What a nanobody needs to grip PrtN: a worked set of mutants

The surface covered here is a shallow, mixed patch. A helix offers T77, E78, W82, S85, L86 and T89. Beside it runs a loop from C56 to C62, rich in prolines and greasy side chains but with acidic D57 in it, and the end of another helix, around R52 and K55, closes the edge. The patch belongs to PrtN, the pyocin activator protein, from Acinetobacter; the sequence shown may be one domain of it. The binder is a nanobody, which reaches the patch with its three variable loops (CDR1, CDR2 and CDR3) and a little framework. Structures and verdicts alike come from computation, not from measurement.

Residues are numbered sequentially along each chain as shown. Each mutant is built on the reference, meaning the best design so far, and is compared with it.

Target, PrtN: MNSVRSKASQMMPSAIDIGLMLAMQYKRAIVPLALIIEDYMPHLSLKTANQRASKCDLPFPCFKIDGERSEYFVHLTEIATWLESLQKTSKQNWENIRC
Starting nanobody, the first reference: QVQLQESGGGLVQAGGSLRLSCAASGYTDSINLMGWYRQAPGKEREFVAAISRLGNTNYADSVKGRFTISRDNAKNTVYLQMNSLKPEDTAVYYCAAKGPFTLRPDYWGQGTQVTVSS

A model of the two together, with the target as the first chain:
Amino acid sequence: MNSVRSKASQMMPSAIDIGLMLAMQYKRAIVPLALIIEDYMPHLSLKTANQRASKCDLPFPCFKIDGERSEYFVHLTEIATWLESLQKTSKQNWENIRC
Amino acid sequence: QVQLQESGGGLVQAGGSLRLSCAASGYTDSINLMGWYRQAPGKEREFVAAISRLGNTNYADSVKGRFTISRDNAKNTVYLQMNSLKPEDTAVYYCAAKGPFTLRPDYWGQGTQVTVSS
């Protein structure tokens, strides 16, 4: 048994790995805001999410592909970055609370 | 905790240019989005421009083509280049930073006055 499989199983996830996992889940470079809300922010109604998007009041920028359309989209890389920052900030908050 | 320091405001003639700066300090790793808002006398605060950590930008329709937001990643500083200024752009400009949580308050600077004359 050579060590190649063992080393591969010991590799730690990275921000690149999170982005790849999201790409496999959504299979597109830009994703409707509605799907992100459904999957990660179900406590927000879509109406509230759209109001926040219009004021740039979400943790990621949103855009419309056509000015006539009301639907917002998000670049998948922004979602990857957001999820990573949630992890870092939640860890820091946990440590501060224990103190 | 994040502190925001604005600079670059002032008085300028219509058609002129100004460049605003906002330097972030403290725990800046949690900042996802930085941007500018403005409030004119007697009006509600309104969104102007924002830039993400990745460099993606958003602009209010009223400033598109005239204002440019940019970021110096090494300095945790964002800039707002304001060209072709109009009297309607007169306002206090506030820098804001948004972290990853939707239910927590944003961080705000104290504001810098921009006045566009005649």
């Amino acid at each position: 048994m050579n060590s190649v499989r063992s080393k591969a199983s010991q590799m730690m996830p990275s921000a690149i790995d999170i982005g790849l996992m999201l790409a496999m889940q959504y299979k597109r470079a830009i994703v409707p805001l509605a799907l992100i809300i459904e999957d990660y922010m179900p406590h927000l109604s879509l109406k509230t999410a759209n109001q926040r998007a219009s004021k740039c009041d979400l943790p990621f920028p949103c855009f419309k592909i056509d000015g006539e359309r009301s639907e917002y989209f998000v670049h998948l890389t922004e979602i990857a970055t957001w999820l990573e920052s949630l992890q870092k900030t939640s860890k820091q908050n946990w440590e501060n609370i224990r103190c | 905790q994040v502190q925001l320091q604005e600079s670059g405001g002032g008085l300028v003639q219509a058609g002129g240019s100004l460049r605003l700066s906002c330097a972030a300090s403290g725990y800046t790793d949690s900042i996802n989005l930085m941007g500018w808002y403005r409030q004119a006398p007697g009006k509600e605060r309104e969104f102007v421009a924002a830039i993400s950590r990745l460099g993606n930008t958003n602009y209010a329709d009223s400033v598109k083509g005239r204002f440019t937001i940019s970021r110096d990643n090494a300095k945790n500083t964002v800039y707002l280049q304001m060209n072709s200024l109009k009297p309607e752009d007169t306002a206090v400009y506030y820098c804001a930073a948004k972290g990853p949580f939707t239910l927590r308050p944003d961080y705000w600077g104290q504001g810098t006055q921009v006045t566009v004359s005649s």

Q: Do N32G in CDR1, A50N in CDR2 and F101M in CDR3, made together, improve binding, or are they a liability?

A: They're a liability, and a large one, by prediction. In the reference, binder N32 hydrogen-bonds to target S85, A50 sits against C56, and F101 packs on L86 and T89. The mutant gives no pose that can be trusted, so its new contacts can't be read. Glycine has no side chain to replace N32's hydrogen bond, which may contribute, but the three replacements can't be separated. The reference stays.

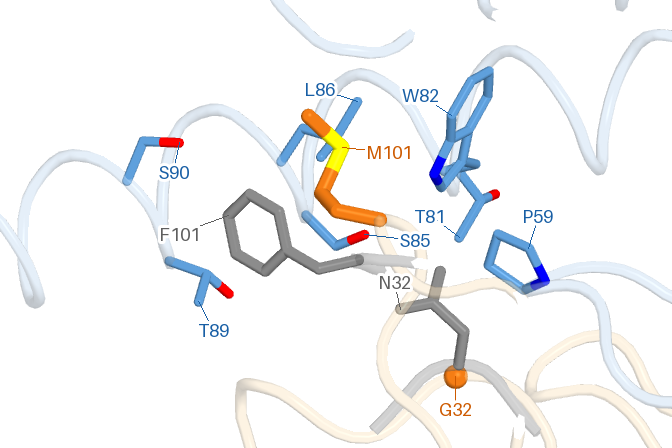
F101M and N32G near target residues W82, S85, L86 and T89, with the old side chains gray, the new ones orange and the target's residues blue, the mutant laid onto the earlier design's pose. Only one of the repeated predictions is pictured each time, with dashes for its possible hydrogen bonds; a bond that most other predictions lack is treated as absent in the text.

Q: Evaluate N32Y in CDR1 with F101K and L103M in CDR3: better binder, worse binder, or equivalent?

A: Better binder, by prediction. Binder Y32 swaps the old bond to S85 for a hydrogen bond to E78, and packs on E78 and T81. K101 packs on S85 and L86 and hydrogen-bonds to T89. L103 had no steady contact, whereas M103 lies against D57, L58 and P59. Elsewhere, N56 gains a hydrogen bond to H75, while Y37 loses its bonds to the backbone of K55 and C56. The larger Y32 probably covers more of the helix than asparagine did, though no single replacement can claim the gain. All three carry forward into the new reference.

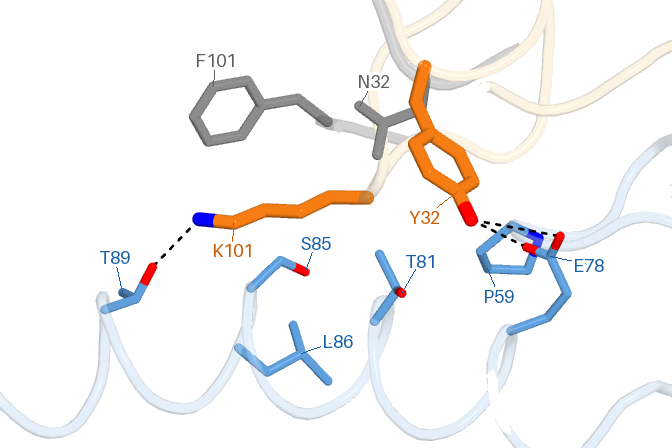
F101K and N32Y near target residues E78, T81, S85, L86 and T89, with the old binder laid onto the new pose.

Q: Rate L33I, in CDR1, as positive, negative, or null for affinity.

A: Positive, most likely. Leucine at 33 packs on target F60 and P61; isoleucine keeps F60 and lets P61 go. Nearby, binder A50 and N58 both pick up packing on C56, while R104 loses its packing on D57. The two side chains are equally large and equally greasy, so the contacts explain the gain only in part. I33 joins the reference.

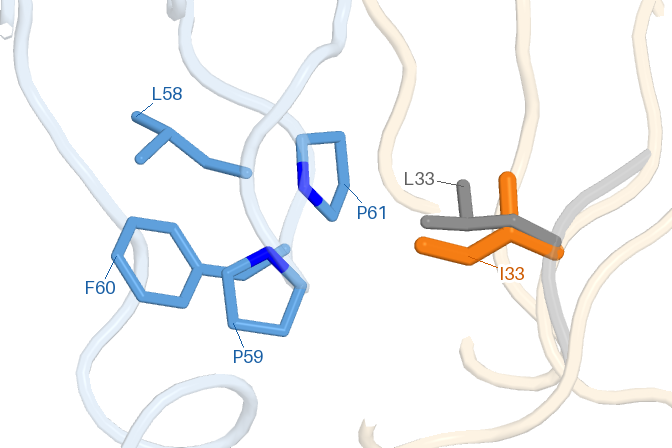
L33I near target residues F60 and P61.

Q: Does N56S, in CDR2, improve binding, or is it a liability?

A: It's a liability, with a large predicted loss. N56 hydrogen-bonds to both H75 and E78 of the target and packs on both. S56 keeps the bond to E78 and touches P61, but loses H75 entirely. Serine's shorter side chain probably can't serve both partners. Two other contacts go as well: N58 on C56, and the salt bridge from binder D61 to target K64. The reference keeps N56.

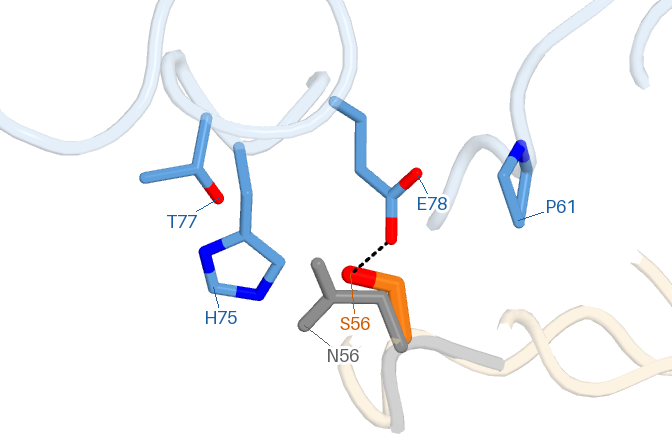
N56S near target residues P61, H75, T77 and E78.

Q: Evaluate M103G, in CDR3: better binder, worse binder, or equivalent?

A: Worse binder, by prediction, though not drastically so. M103 packs on D57, L58 and P59 of the target. G103 only grazes that stretch, most likely because glycine has no side chain to cover it. The salt bridges from D61 to K64 and from R104 to D57 disappear too, along with N58's packing on C56. The reference is unchanged.

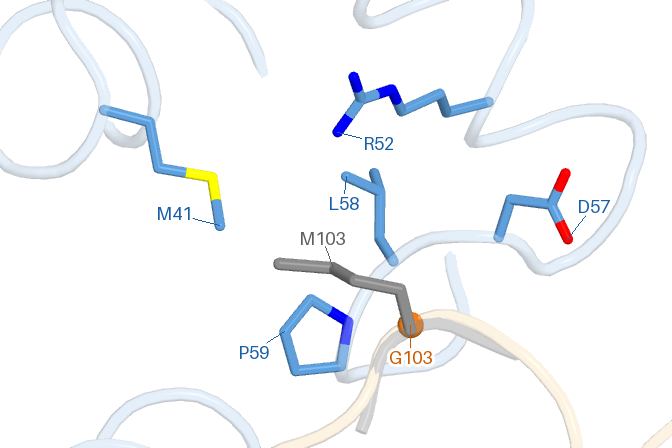
M103G near target residues D57, L58 and P59.

Q: Rate P100R, K101R and T102Q, three neighbors in CDR3, as positive, negative, or null for affinity.

A: Negative, most likely, and strongly so. In the reference, P100 packs on target S85, K101 packs on S85, L86 and T89 and hydrogen-bonds to T89, and T102 makes only slight contact with L58 and P59. The mutant's placement is too uncertain to read. K101R keeps the positive charge, so a lost charge can't be the reason; added bulk is one possibility. The three remain untested singly, and none is kept.

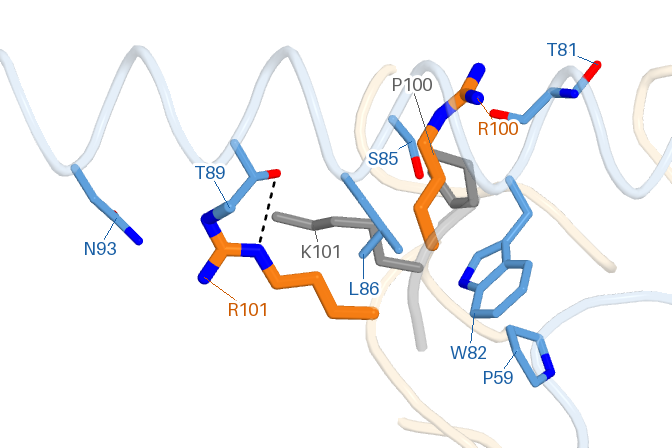
K101R and P100R near target residues W82, S85, L86 and T89.

Q: Do Y32N in CDR1, N58G in CDR2 and K101F in CDR3, together, improve binding, or are they a liability?

A: They're a liability, and the predicted drop is large. N32 loses Y32's hold on E78 and T81, leaving only faint contact with P59 and S85. N58 hydrogen-bonds to the backbone of target A53 and packs on C56, P61 and C62; G58 has no side chain to do this and merely brushes P61 and C62. F101 still packs on L86 and T89, but K101's hydrogen bond to T89 is gone. Lost contacts at all three positions fit the result without showing which matters most. The reference stands.

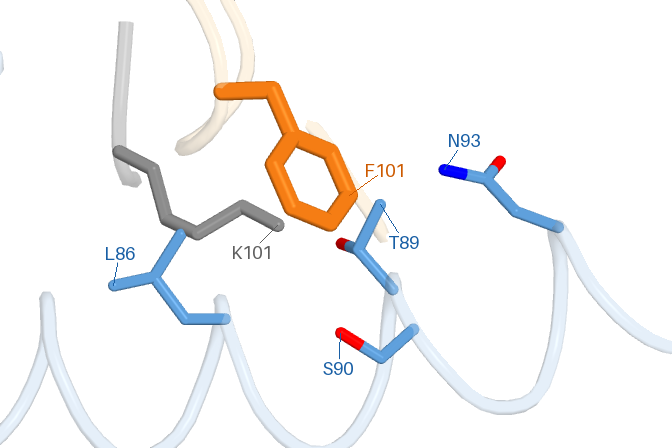
K101F near target residues L86, T89, S90 and N93, with the old binder laid onto the new pose.

Q: Evaluate N58H in CDR2 with K98R and R104P in CDR3: better binder, worse binder, or equivalent?

A: Worse binder, by a wide predicted margin. Before the change, N58 bonds to the backbone of A53, K98 bonds to the backbone of C56 and L58, and R104 forms a salt bridge with D57. No reliable pose emerges afterwards. Proline carries no charge, so R104P presumably gives up the pairing with D57, but the blame can't be divided among the three. Nothing carries forward.

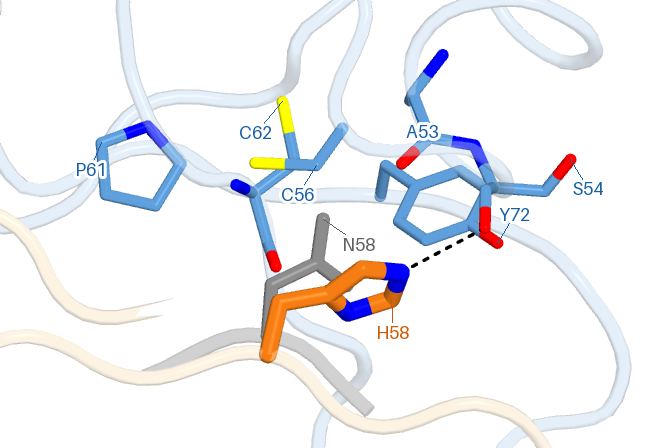
N58H near target residues A53, C56, P61 and C62.

Q: Rate N56S in CDR2 with P100I and K101F in CDR3 as positive, negative, or null for affinity.

A: Negative, most likely, with a large loss. The reference has N56 bonded to H75 and E78, P100 against S85, and K101 on S85, L86 and T89. The model finds no dependable arrangement for the mutant. N56S is already predicted to be very costly alone, so it may account for much of this; what the CDR3 pair adds is unclear. The reference is kept.

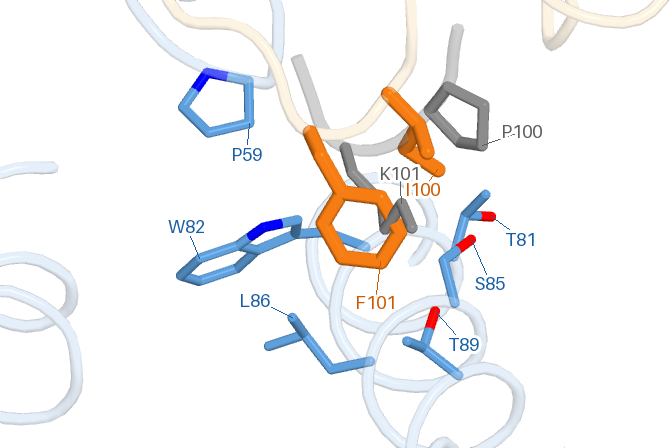
K101F and P100I near target residues W82, S85, L86 and T89.

Q: Does I33V, in CDR1, improve binding, or is it a liability?

A: It's a liability, and a large one in the predictions. I33 packs on target F60, while V33 has no lasting contact with the target. Valine is just as greasy but one carbon smaller, so it probably falls short of F60. N58 also stops packing on C56. I33 remains in the reference.

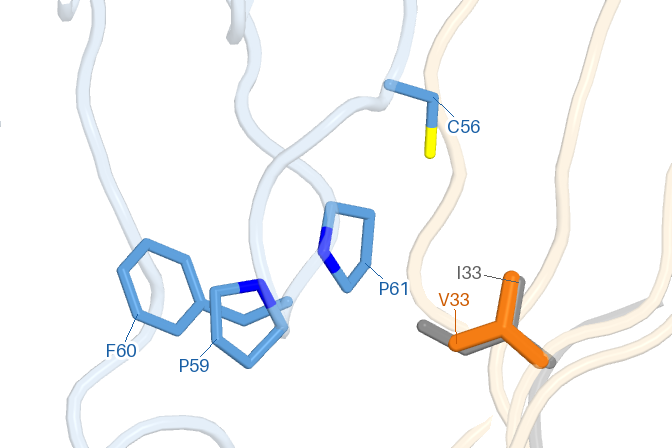
I33V near target residues C56, P59, F60 and P61.

Q: Evaluate N56G in CDR2 with K101F and M103G in CDR3: better binder, worse binder, or equivalent?

A: Worse binder, far worse by prediction. At stake are N56's bonds to H75 and E78, K101's bond to T89, and M103's packing on D57, L58 and P59. The mutant's pose isn't trustworthy enough to show what survives. Two glycines remove two side chains that had been touching the target, a likely contributor. M103G alone costs less than this, but the rest can't be split between the other two. The reference stays as it was.

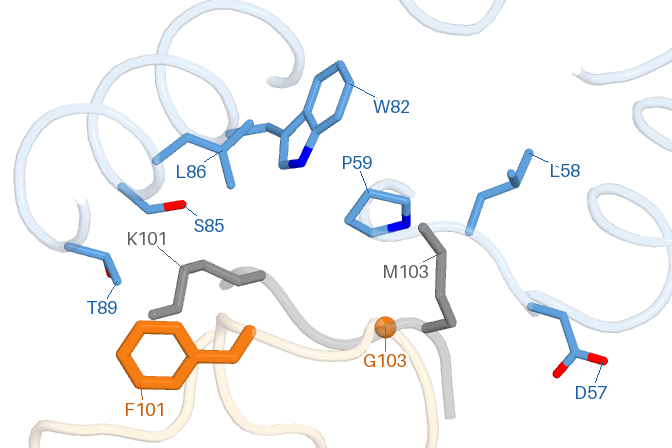
K101F and M103G near target residues D57, L58, P59, L86 and T89, with the mutant laid onto the earlier design's pose.

Q: Rate Y32Q in CDR1 with L54F and N56Y in CDR2 as positive, negative, or null for affinity.

A: Negative, most likely, and heavily so. Y32 and N56 both bond to E78 in the reference, N56 also bonds to H75, and L54 packs on T77 and E78. None of this can be followed into the mutant, which lacks a convincing pose. Two larger aromatic rings in CDR2 may crowd the area around E78, though the trial doesn't isolate them. All three replacements are dropped.

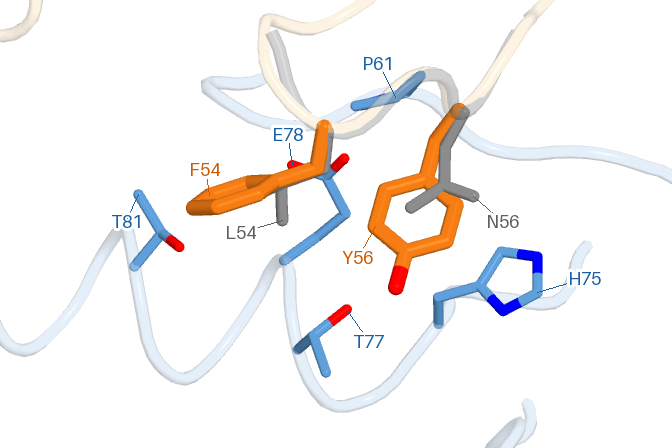
N56Y and L54F near target residues H75, T77, E78 and T81, with the mutant laid onto the earlier design's pose.

Q: Does S52K, in CDR2, improve binding, or is it a liability?

A: It's a liability, with a large predicted loss. S52 is small, packs on target P61 and hydrogen-bonds to E78. With K52 the model no longer settles on a credible pose. A positive charge should suit acidic E78, so lysine's greater size is the likelier problem. S52 stays in the reference.

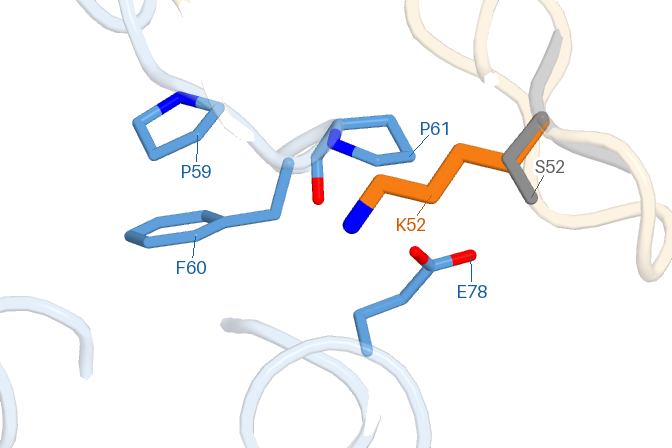
S52K near target residues P59, F60, P61 and E78.

Q: Evaluate L54I in CDR2 with P100V and R104G in CDR3: better binder, worse binder, or equivalent?

A: Worse binder, by prediction, but not by the widest margin. I54 packs on T77 and E78 just as L54 does, and V100 keeps S85 while adding W82. The clear loss is at 104, where arginine's salt bridge with target D57 gives way to a glancing touch from glycine. Losing that charge pair is a reasonable suspect, not a proven one, since the three changed together. The reference holds.

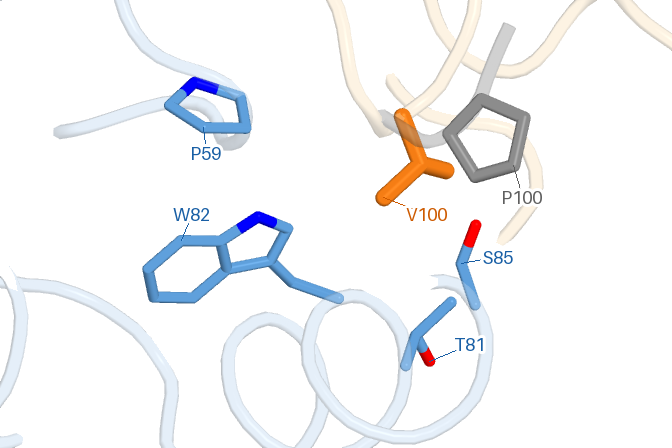
P100V near target residues P59, T81, W82 and S85.

Q: Rate N58W, in CDR2, as positive, negative, or null for affinity.

A: Negative, most likely, and by a large amount. This is surprising at first, because W58 keeps the bond to the backbone of A53 and packs on more of the target, adding A53, L58 and F60. Its neighbors pay: Y32 no longer packs on E78, I33 leaves F60, and A50 leaves C56. The bulky ring system probably pushes them out of place. N58 is retained.

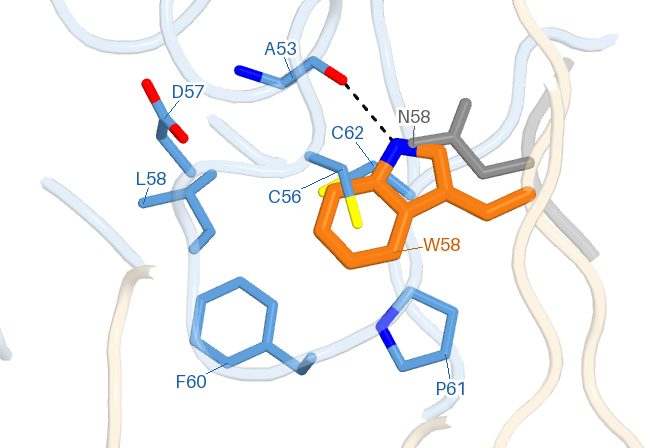
N58W near target residues A53, C56, L58, F60, P61 and C62.

Q: Do N56T in CDR2 and P100I with K101P in CDR3, together, improve binding, or are they a liability?

A: They're a liability, and a large one, by prediction. T56 still packs on H75 and bonds to E78, but the hydrogen bond to H75 is lost. I100 gains W82 and keeps S85. P101 holds only L86, giving up S85 and T89. Proline can't replace lysine's side-chain bond to T89, which may matter, but the trial doesn't separate that from the change at 56. The reference is untouched.

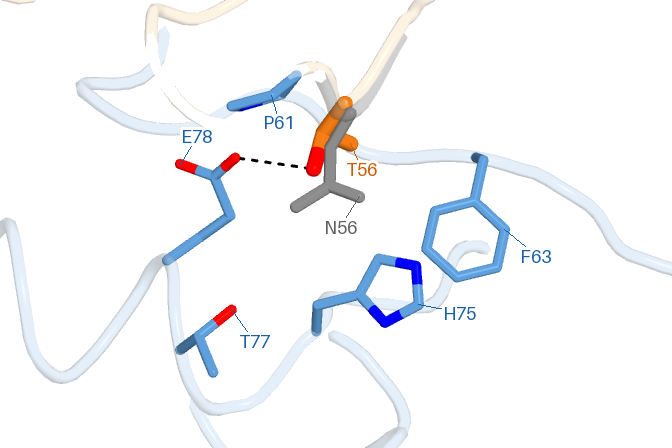
N56T near target residues P61, H75, T77 and E78.

Q: Evaluate T57G in CDR2 with T102S and M103W in CDR3: better binder, worse binder, or equivalent?

A: Better binder, by prediction. Positions 57 and 102 only skim the target both before and after. At 103 the change is visible: M103 covers D57, L58 and P59, and W103 adds M41, L44 and R52. Tryptophan's broad, greasy ring system probably explains the wider coverage, though the trial doesn't isolate it. N58 also gains a bond to the backbone of C62, and R104 packs on D57. All three replacements enter the reference.

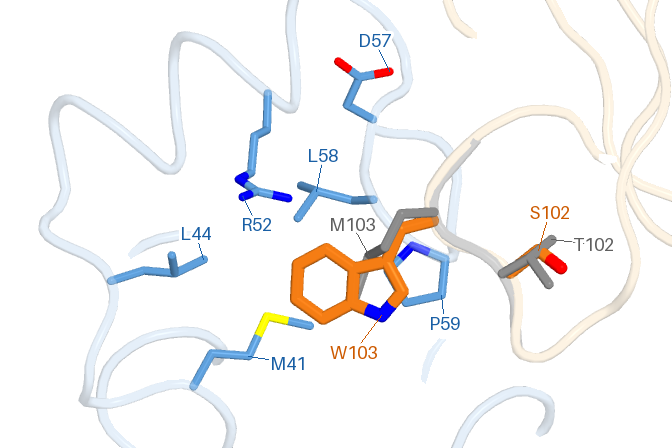
M103W and T102S near target residues M41, L44, R52, D57, L58 and P59.

Q: Rate K98W, in CDR3, as positive, negative, or null for affinity.

A: Negative, most likely, and strongly so. K98 hydrogen-bonds to the backbone of target C56 and L58. The mutant has no pose firm enough to interpret. Tryptophan is bulkier and lacks lysine's charge and flexibility, so it probably can't fill the same role. The reference keeps K98.

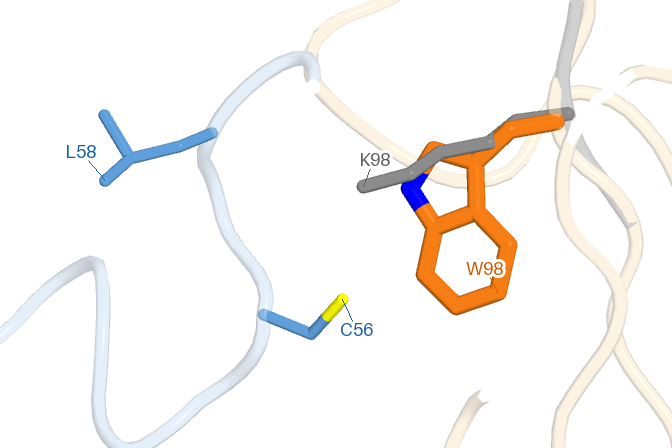
K98W near target residues C56 and L58, with the mutant laid onto the earlier design's pose.

The best design overall is therefore the reference that carries N32Y, L33I, T57G, F101K, T102S and, at 103, tryptophan in place of the original leucine. It is predicted to bind far better than the starting nanobody, with a confidently modelled interface.

Best design: QVQLQESGGGLVQAGGSLRLSCAASGYTDSIYIMGWYRQAPGKEREFVAAISRLGNGNYADSVKGRFTISRDNAKNTVYLQMNSLKPEDTAVYYCAAKGPKSWRPDYWGQGTQVTVSS

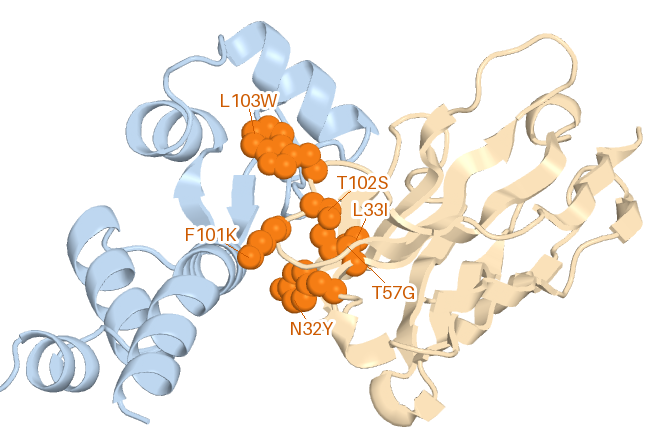
The whole final complex, with the target pale blue, the binder pale orange, and the side chains that differ from the start shown as orange spheres.

What does this target want from a binder? For the helix, the predictions favor polar side chains that reach E78 and H75. N56 is the clearest case: serine alone costs a great deal, and every mutant that changes this position does badly. S52 should stay small. Tyrosine at 32 and lysine at 101 look favorable, but they were only ever changed in company.

For the loop, the predictions favor greasy side chains of the right size. Isoleucine at 33 suits F60 better than leucine or valine. At 103 a side chain is needed, since glycine alone weakens the predicted binding, and broad tryptophan looks best, with the doubt that it arrived alongside two other replacements. N58 and K98 hold the loop and its surroundings through bonds to the target's backbone, and tryptophan fails at both. R104 opposite D57 seems worth keeping, though its removal was never tested alone.

The things to avoid are glycine where a side chain does the gripping, bulk where the fit is already close, and the assumption that more contact means better binding: N58W touches more of the target and is still predicted to be far worse.